Q: The target is a MoaD/ThiS family protein from Asgard archaea, and the binder is a nanobody. What chemical problem does the site pose?

A: It mixes acidic side chains with hydrophobic ones across a strand, nearby loops and a helix. A binder must cover the greasy parts while giving partners to the polar groups it takes away from water. All structures and binding effects here are computational inferences, not observations.

Q: The target sequence is: MKVTFSFKGSIFGQKEDLEFNFKEQTTVLEAFRLLIQEIPSLKPLIFEGENSLRSDILVMVNQTDVIAMGLLDSPLKEGQEITVLPLAHGGG

The starting nanobody is: QVQLQESGGGLVMTGGSLRLSCAVSGRTYNLYFMAWFRQAPGKEREFVSGMKLSDDSTYSADSVKDRFTISRDKTKNTVYLQMNSLKPEDTAVYYCAAAQYFRKSGYGLPSNFRYWGQGTQVTVSS

How do they meet?

A: Numbering runs sequentially along each chain, not by an antibody scheme. The binder's CDR3 loop runs from the target's Gln14 and Glu16, along the strand at Leu18 to Phe20, to the helix at Glu38. CDR1 lies by the target's Glu19 to Lys23, and CDR2 reaches Glu19.

Q: Taking each swap against the best design so far, the parent sequence, does threonine in place of the binder's Tyr29 disrupt association?

A: No, predicted association is about the same, so the parent stays. This CDR1 tyrosine rests against the target's Lys23. Threonine loses that contact but keeps the backbone hydrogen bond to the target's Asn21, suggesting that the ring adds little.

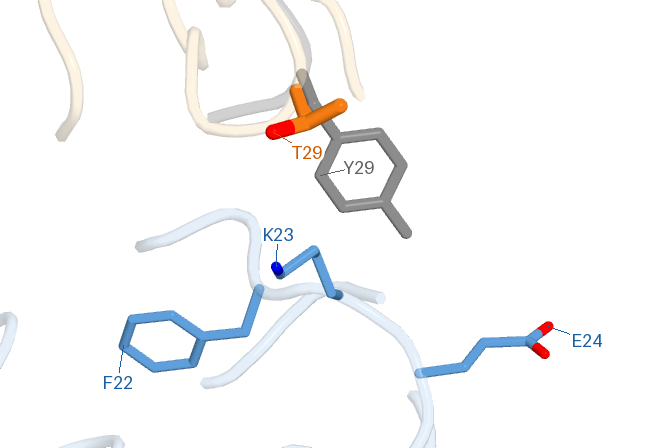
Threonine in place of Tyr29 near the target's Phe22, Lys23 and Glu24, with the old side chain gray, the new one orange and target residues blue. In every panel, a dashed line is a polar contact in that particular model; the description keeps to bonds found in a majority of the models.

Q: Is alanine in place of Gln100, in CDR3, likely to hurt the interaction?

A: No, it should help, and it joins the parent sequence. Both residues sit against the target's Glu38, so the contacts don't explain the gain. Perhaps a methyl group fills the space without the cost of immobilizing a long polar chain.

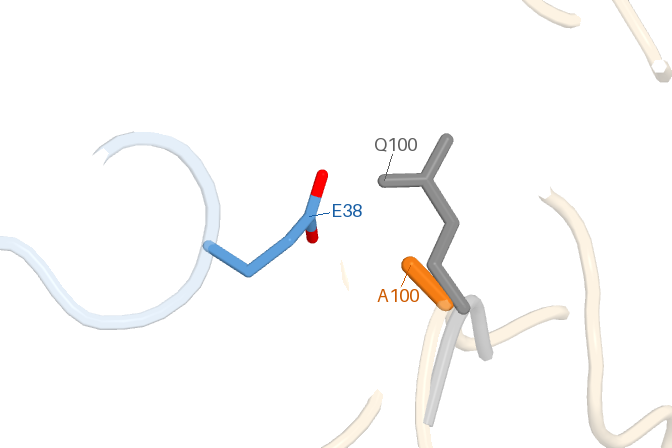
Alanine in place of Gln100, beside the target's Glu38.

Q: If glutamine in place of Tyr101 were the only difference from the parent sequence, would binding remain the same?

A: No, predicted binding falls sharply, and tyrosine stays. This CDR3 ring nestles among the target's Leu18, Phe20, Glu38 and Ile39, between strand and helix. Glutamine yields no reliable bound structure, probably because a flexible amide covers that largely hydrophobic patch poorly.

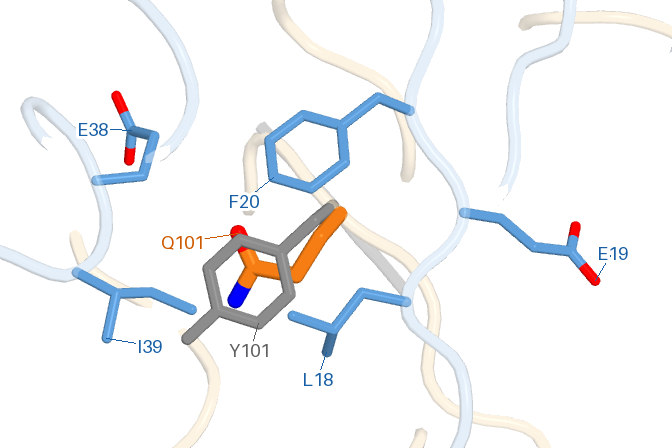
Glutamine in place of Tyr101, with the target's Leu18, Phe20, Glu38 and Ile39.

Q: Does serine in place of Gly106 disrupt association?

A: No, it is predicted to promote association and is carried forward. Serine keeps this CDR3 position's backbone hydrogen bond to the target's Glu16 and adds one from its hydroxyl, while the binder's Ser105 loses its own side-chain bond there. The gain may reflect better geometry or a less flexible loop.

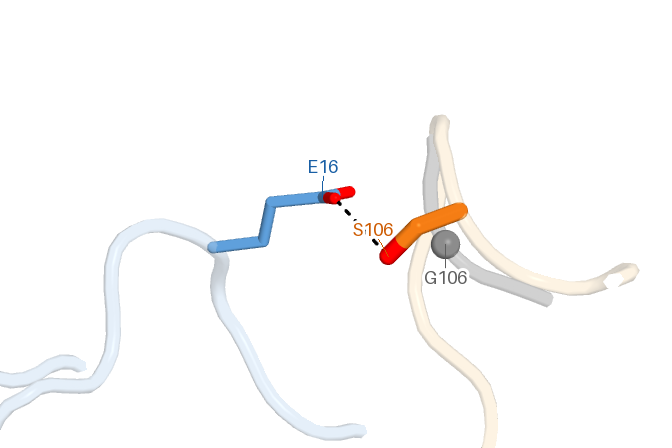
Serine in place of Gly106, beside the target's Glu16.

Q: Is aspartate in place of Tyr101 likely to hurt?

A: Yes, the predicted loss is large, and the swap is dropped. No dependable binding arrangement emerges. Aspartate would remove the ring from the target's hydrophobic patch and bring a negative charge near its Glu38, both plausibly costly.

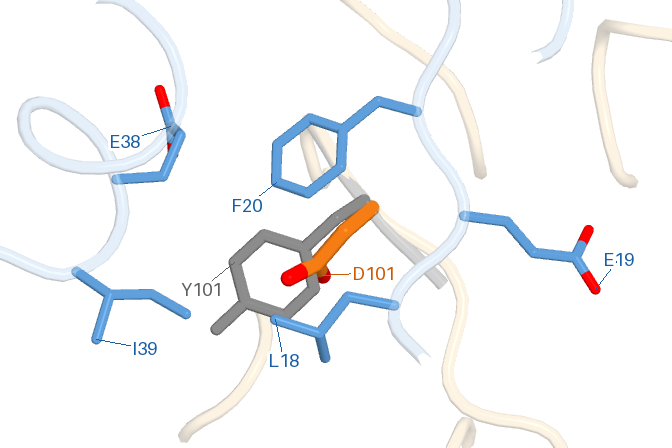
Aspartate in place of Tyr101, with the target's Leu18, Phe20, Glu38 and Ile39.

Q: With asparagine in place of Ser105 as the only change, would binding remain the same?

A: Yes, computed binding is similar, so serine stays. Either CDR3 residue bonds to the target's Glu16 through the backbone, which may explain the tolerance. The binder's Arg103 also settles against Glu16, without evident benefit.

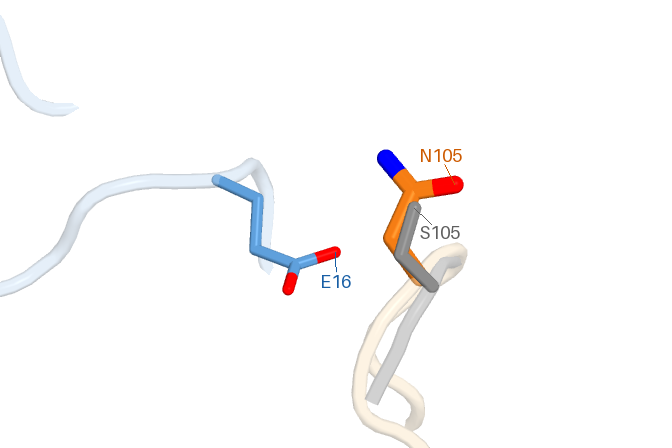
Asparagine in place of Ser105, beside the target's Glu16.

Q: Does phenylalanine in place of Tyr29 disrupt association?

A: No, modelled association is essentially unaffected, and the parent stands. Both rings lean on the target's Lys23, so the tyrosine hydroxyl appears dispensable.

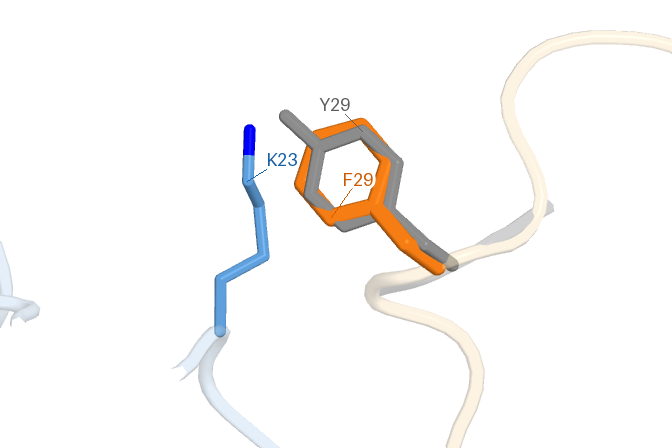
Phenylalanine in place of Tyr29, beside the target's Lys23.

Q: Is glutamate in place of Ser111 likely to hurt?

A: No, the predicted interaction stays about the same, and serine is retained. Neither residue at this CDR3 position makes lasting contact with the target, so the added charge probably lies too far away to matter.

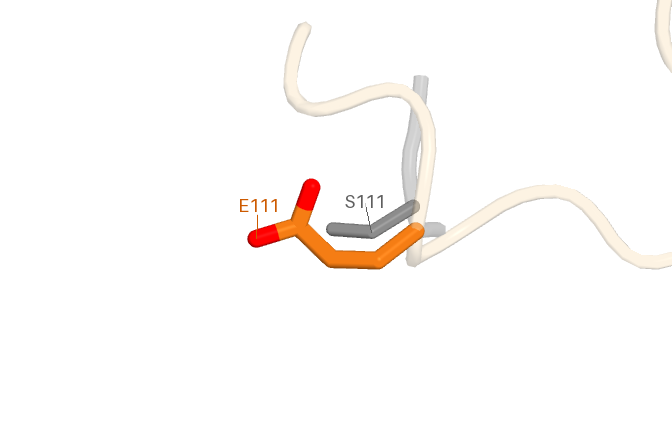
Glutamate in place of Ser111, with no target residue close enough to be drawn.

Q: If only arginine in place of Phe102 were introduced, would binding remain the same?

A: No, it is predicted to drop steeply, so phenylalanine stays. This CDR3 residue lies against the target's Glu19, and their backbones share a hydrogen bond. Arginine keeps that bond and forms a salt bridge with Glu19, but the binder's Lys52 loses its own bridge there, and Ser106 lets go of the target's Glu16. New contacts from the binder's Asn30 to the target's Leu34, and from Arg114 to the target's Glu38, apparently cannot compensate.

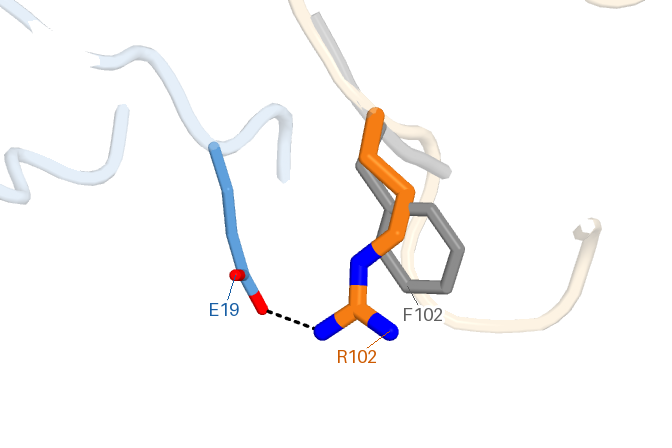
Arginine in place of Phe102, beside the target's Glu19.

Q: Does arginine in place of Tyr101 disrupt association?

A: Yes, severely in the prediction, and it is not kept. The complex has no trustworthy modelled arrangement. A positive charge might seem suited to the target's Glu38, but the neighbouring Leu18, Phe20 and Ile39 seem to need a ring more.

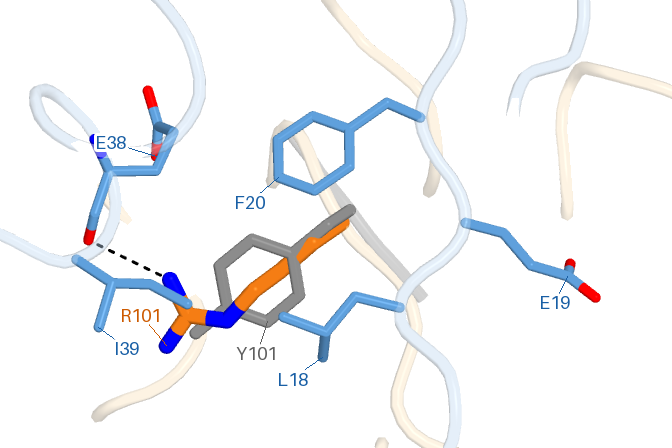
Arginine in place of Tyr101, with the target's Leu18, Phe20, Glu38 and Ile39.

Q: Is alanine in place of Tyr32 likely to hurt?

A: No, it should actually help, and it enters the parent sequence. This CDR1 tyrosine hydrogen-bonds to the target's Glu19 and lies across Glu19, Phe20 and Asn21. Alanine touches only Phe20, but the binder's Leu31 gains a backbone hydrogen bond to Asn21. Removing bulk may let the loop sit better against the strand.

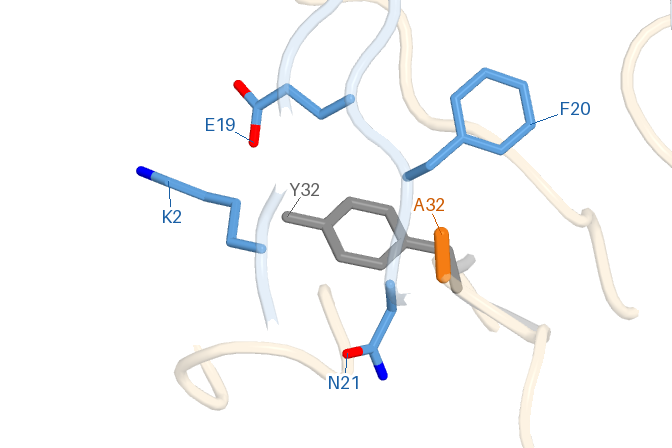
Alanine in place of Tyr32, with the target's Lys2, Glu19, Phe20 and Asn21.

Q: With histidine in place of Tyr29 as the sole difference, would binding remain the same?

A: Yes, predicted binding hardly moves, and tyrosine stays. The smaller, more polar ring still rests on the target's Lys23, a contact that seems undemanding.

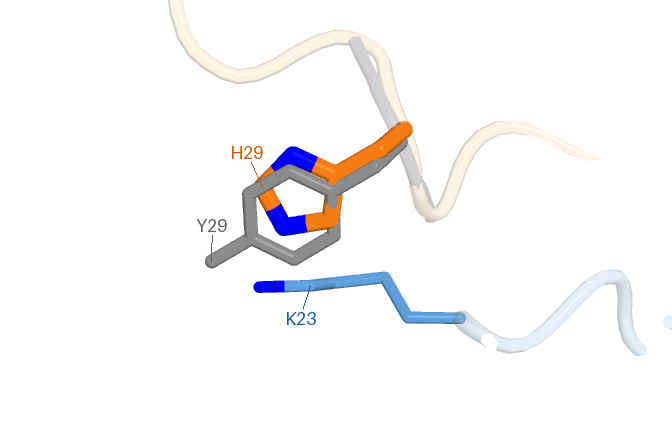
Histidine in place of Tyr29, beside the target's Lys23.

Q: Does histidine in place of Tyr101 disrupt association?

A: Yes, modelled association weakens, though less than with the other replacements here, and the parent stands. Histidine keeps contact with the target's Leu18, Phe20 and Glu38 and adds a hydrogen bond to Glu38, but no longer reaches Ile39. A ring seems to preserve the fit, while the new bond apparently cannot replace the lost hydrophobic coverage.

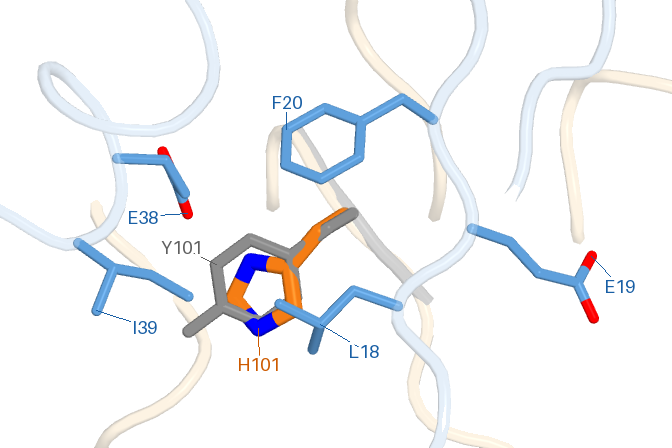
Histidine in place of Tyr101, with the target's Leu18, Phe20, Glu38 and Ile39.

Q: Is threonine in place of Lys52 likely to hurt?

A: No, the interaction is expected to stay about the same, so lysine remains. This CDR2 lysine forms a salt bridge with the target's Glu19 but also sits near the target's positive Lys2. Threonine only grazes Glu19, and losing attraction and repulsion together may roughly cancel.

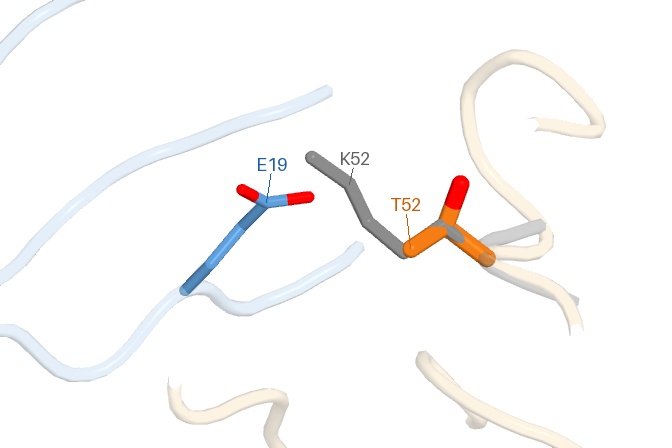
Threonine in place of Lys52, beside the target's Glu19.

Q: If leucine in place of Tyr29 were the only change, would binding remain the same?

A: Yes, computed binding is comparable, and the parent is unchanged. Leucine scarcely reaches the target's Lys23, again suggesting that this contact contributes little.

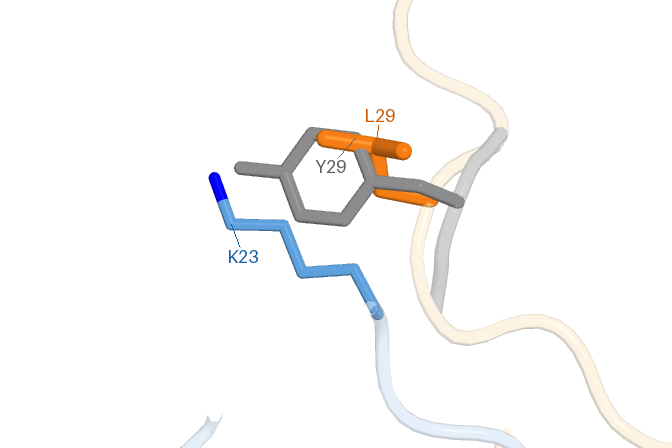
Leucine in place of Tyr29, beside the target's Lys23.

Q: Does glutamate in place of Tyr29 disrupt association?

A: No, predicted association is much the same, and tyrosine stays. Glutamate lies against the target's Lys23 without forming a salt bridge. Opposite charges need not pair merely because they are neighbours.

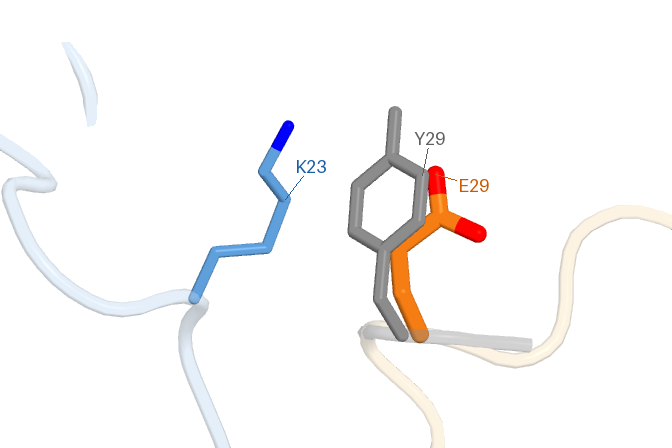
Glutamate in place of Tyr29, beside the target's Lys23.

Q: Now that the parent carries Ala32, is arginine in place of Phe102 likely to hurt?

A: Yes, it likely does, though the predicted loss is smaller than before, and phenylalanine stays. Arginine keeps both the backbone bond and the packing against the target's Glu19 and adds a salt bridge, while the binder's Ser105 gains a hydrogen bond to the target's Glu16. These contacts don't explain the decline. Perhaps the phenyl ring helps shape CDR3, or arginine is costly to take out of water.

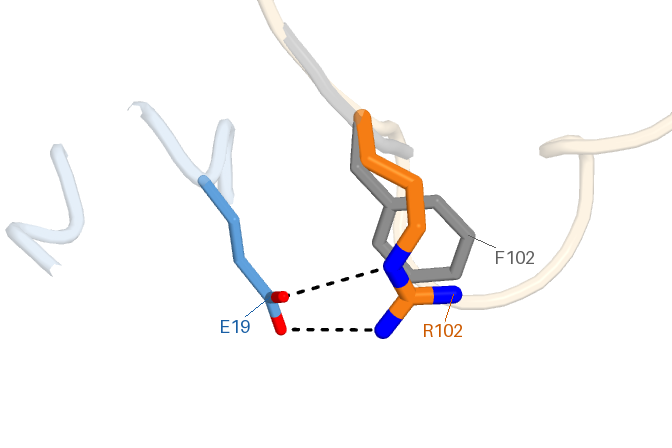
Arginine in place of Phe102 in the Ala32 parent, beside the target's Glu19.

Q: If arginine in place of Tyr101 were the only difference from this same parent, would binding remain the same?

A: No, predicted binding again falls sharply, and tyrosine is kept. No credible bound structure emerges, so the change in CDR1 does not appear to relieve the need for a ring on the target's hydrophobic patch.

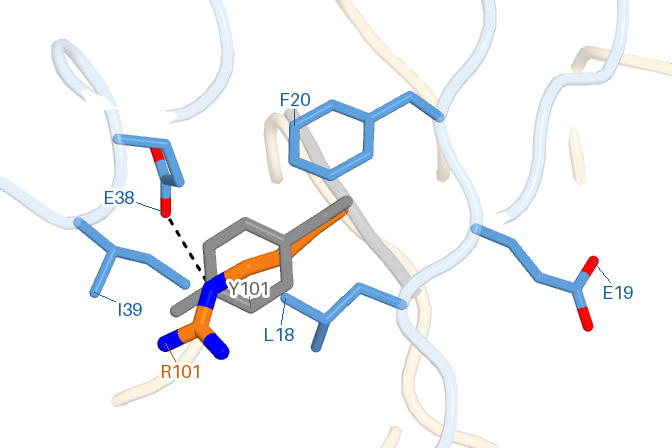
Arginine in place of Tyr101 in the Ala32 parent, with the target's Leu18, Phe20, Glu38 and Ile39.

Q: Does leucine in place of Arg114 disrupt association?

A: Yes, it is predicted to weaken association, so arginine stays. This CDR3 arginine forms a salt bridge with the target's Glu38, which the shorter, uncharged leucine merely brushes. The lost charge pairing is the likely cause.

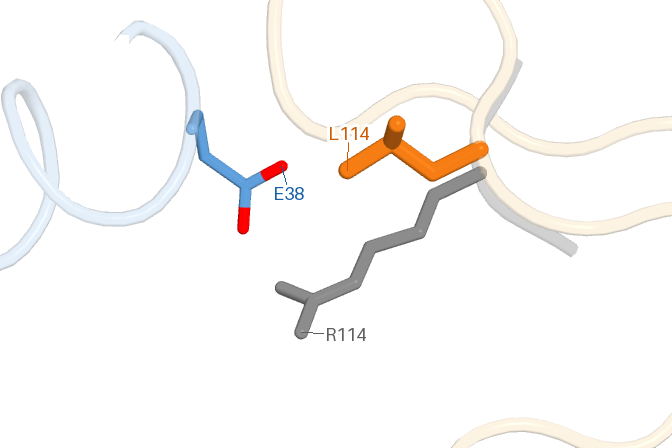
Leucine in place of Arg114, beside the target's Glu38.

Q: Which design comes out best overall?

A: The one carrying Ala32, Ala100 and Ser106. It is predicted to bind far better than the starting nanobody, with a confidently modelled interface.

Its sequence is: QVQLQESGGGLVMTGGSLRLSCAVSGRTYNLAFMAWFRQAPGKEREFVSGMKLSDDSTYSADSVKDRFTISRDKTKNTVYLQMNSLKPEDTAVYYCAAAAYFRKSSYGLPSNFRYWGQGTQVTVSS

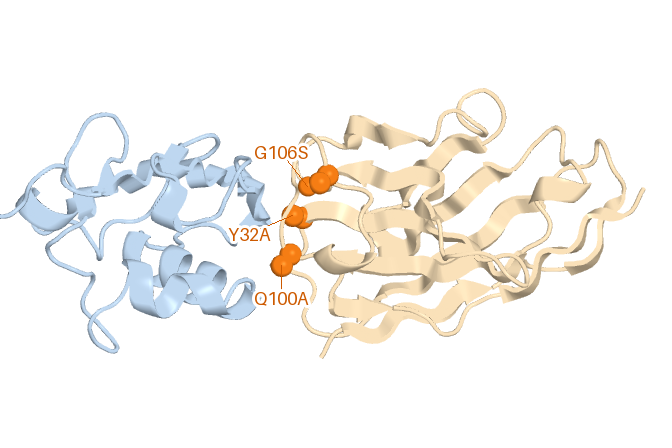
The whole final complex, with the target pale blue, the binder pale orange and side chains that differ from the start as orange spheres.

Q: What does this target want from a binder?

A: The predictions favor a large aromatic ring at binder position 101, where tyrosine covers the target's Leu18, Phe20 and Ile39. They favor phenylalanine over arginine at 102, whose backbone pairs with the target's Glu19, and a long positive side chain at 114 for the target's Glu38. Small residues suit the other productive positions: alanine at 32 and 100, and serine at 106, where the binder's backbone and hydroxyl meet the target's Glu16. Positions 29, 52, 105 and 111 tolerate the alternatives tried.

The predictions disfavor smaller polar or charged residues at 101, arginine at either 101 or 102, and loss of the charge at 114. Although the site is acidic, trading a well-placed ring for positive charge is expected to weaken binding.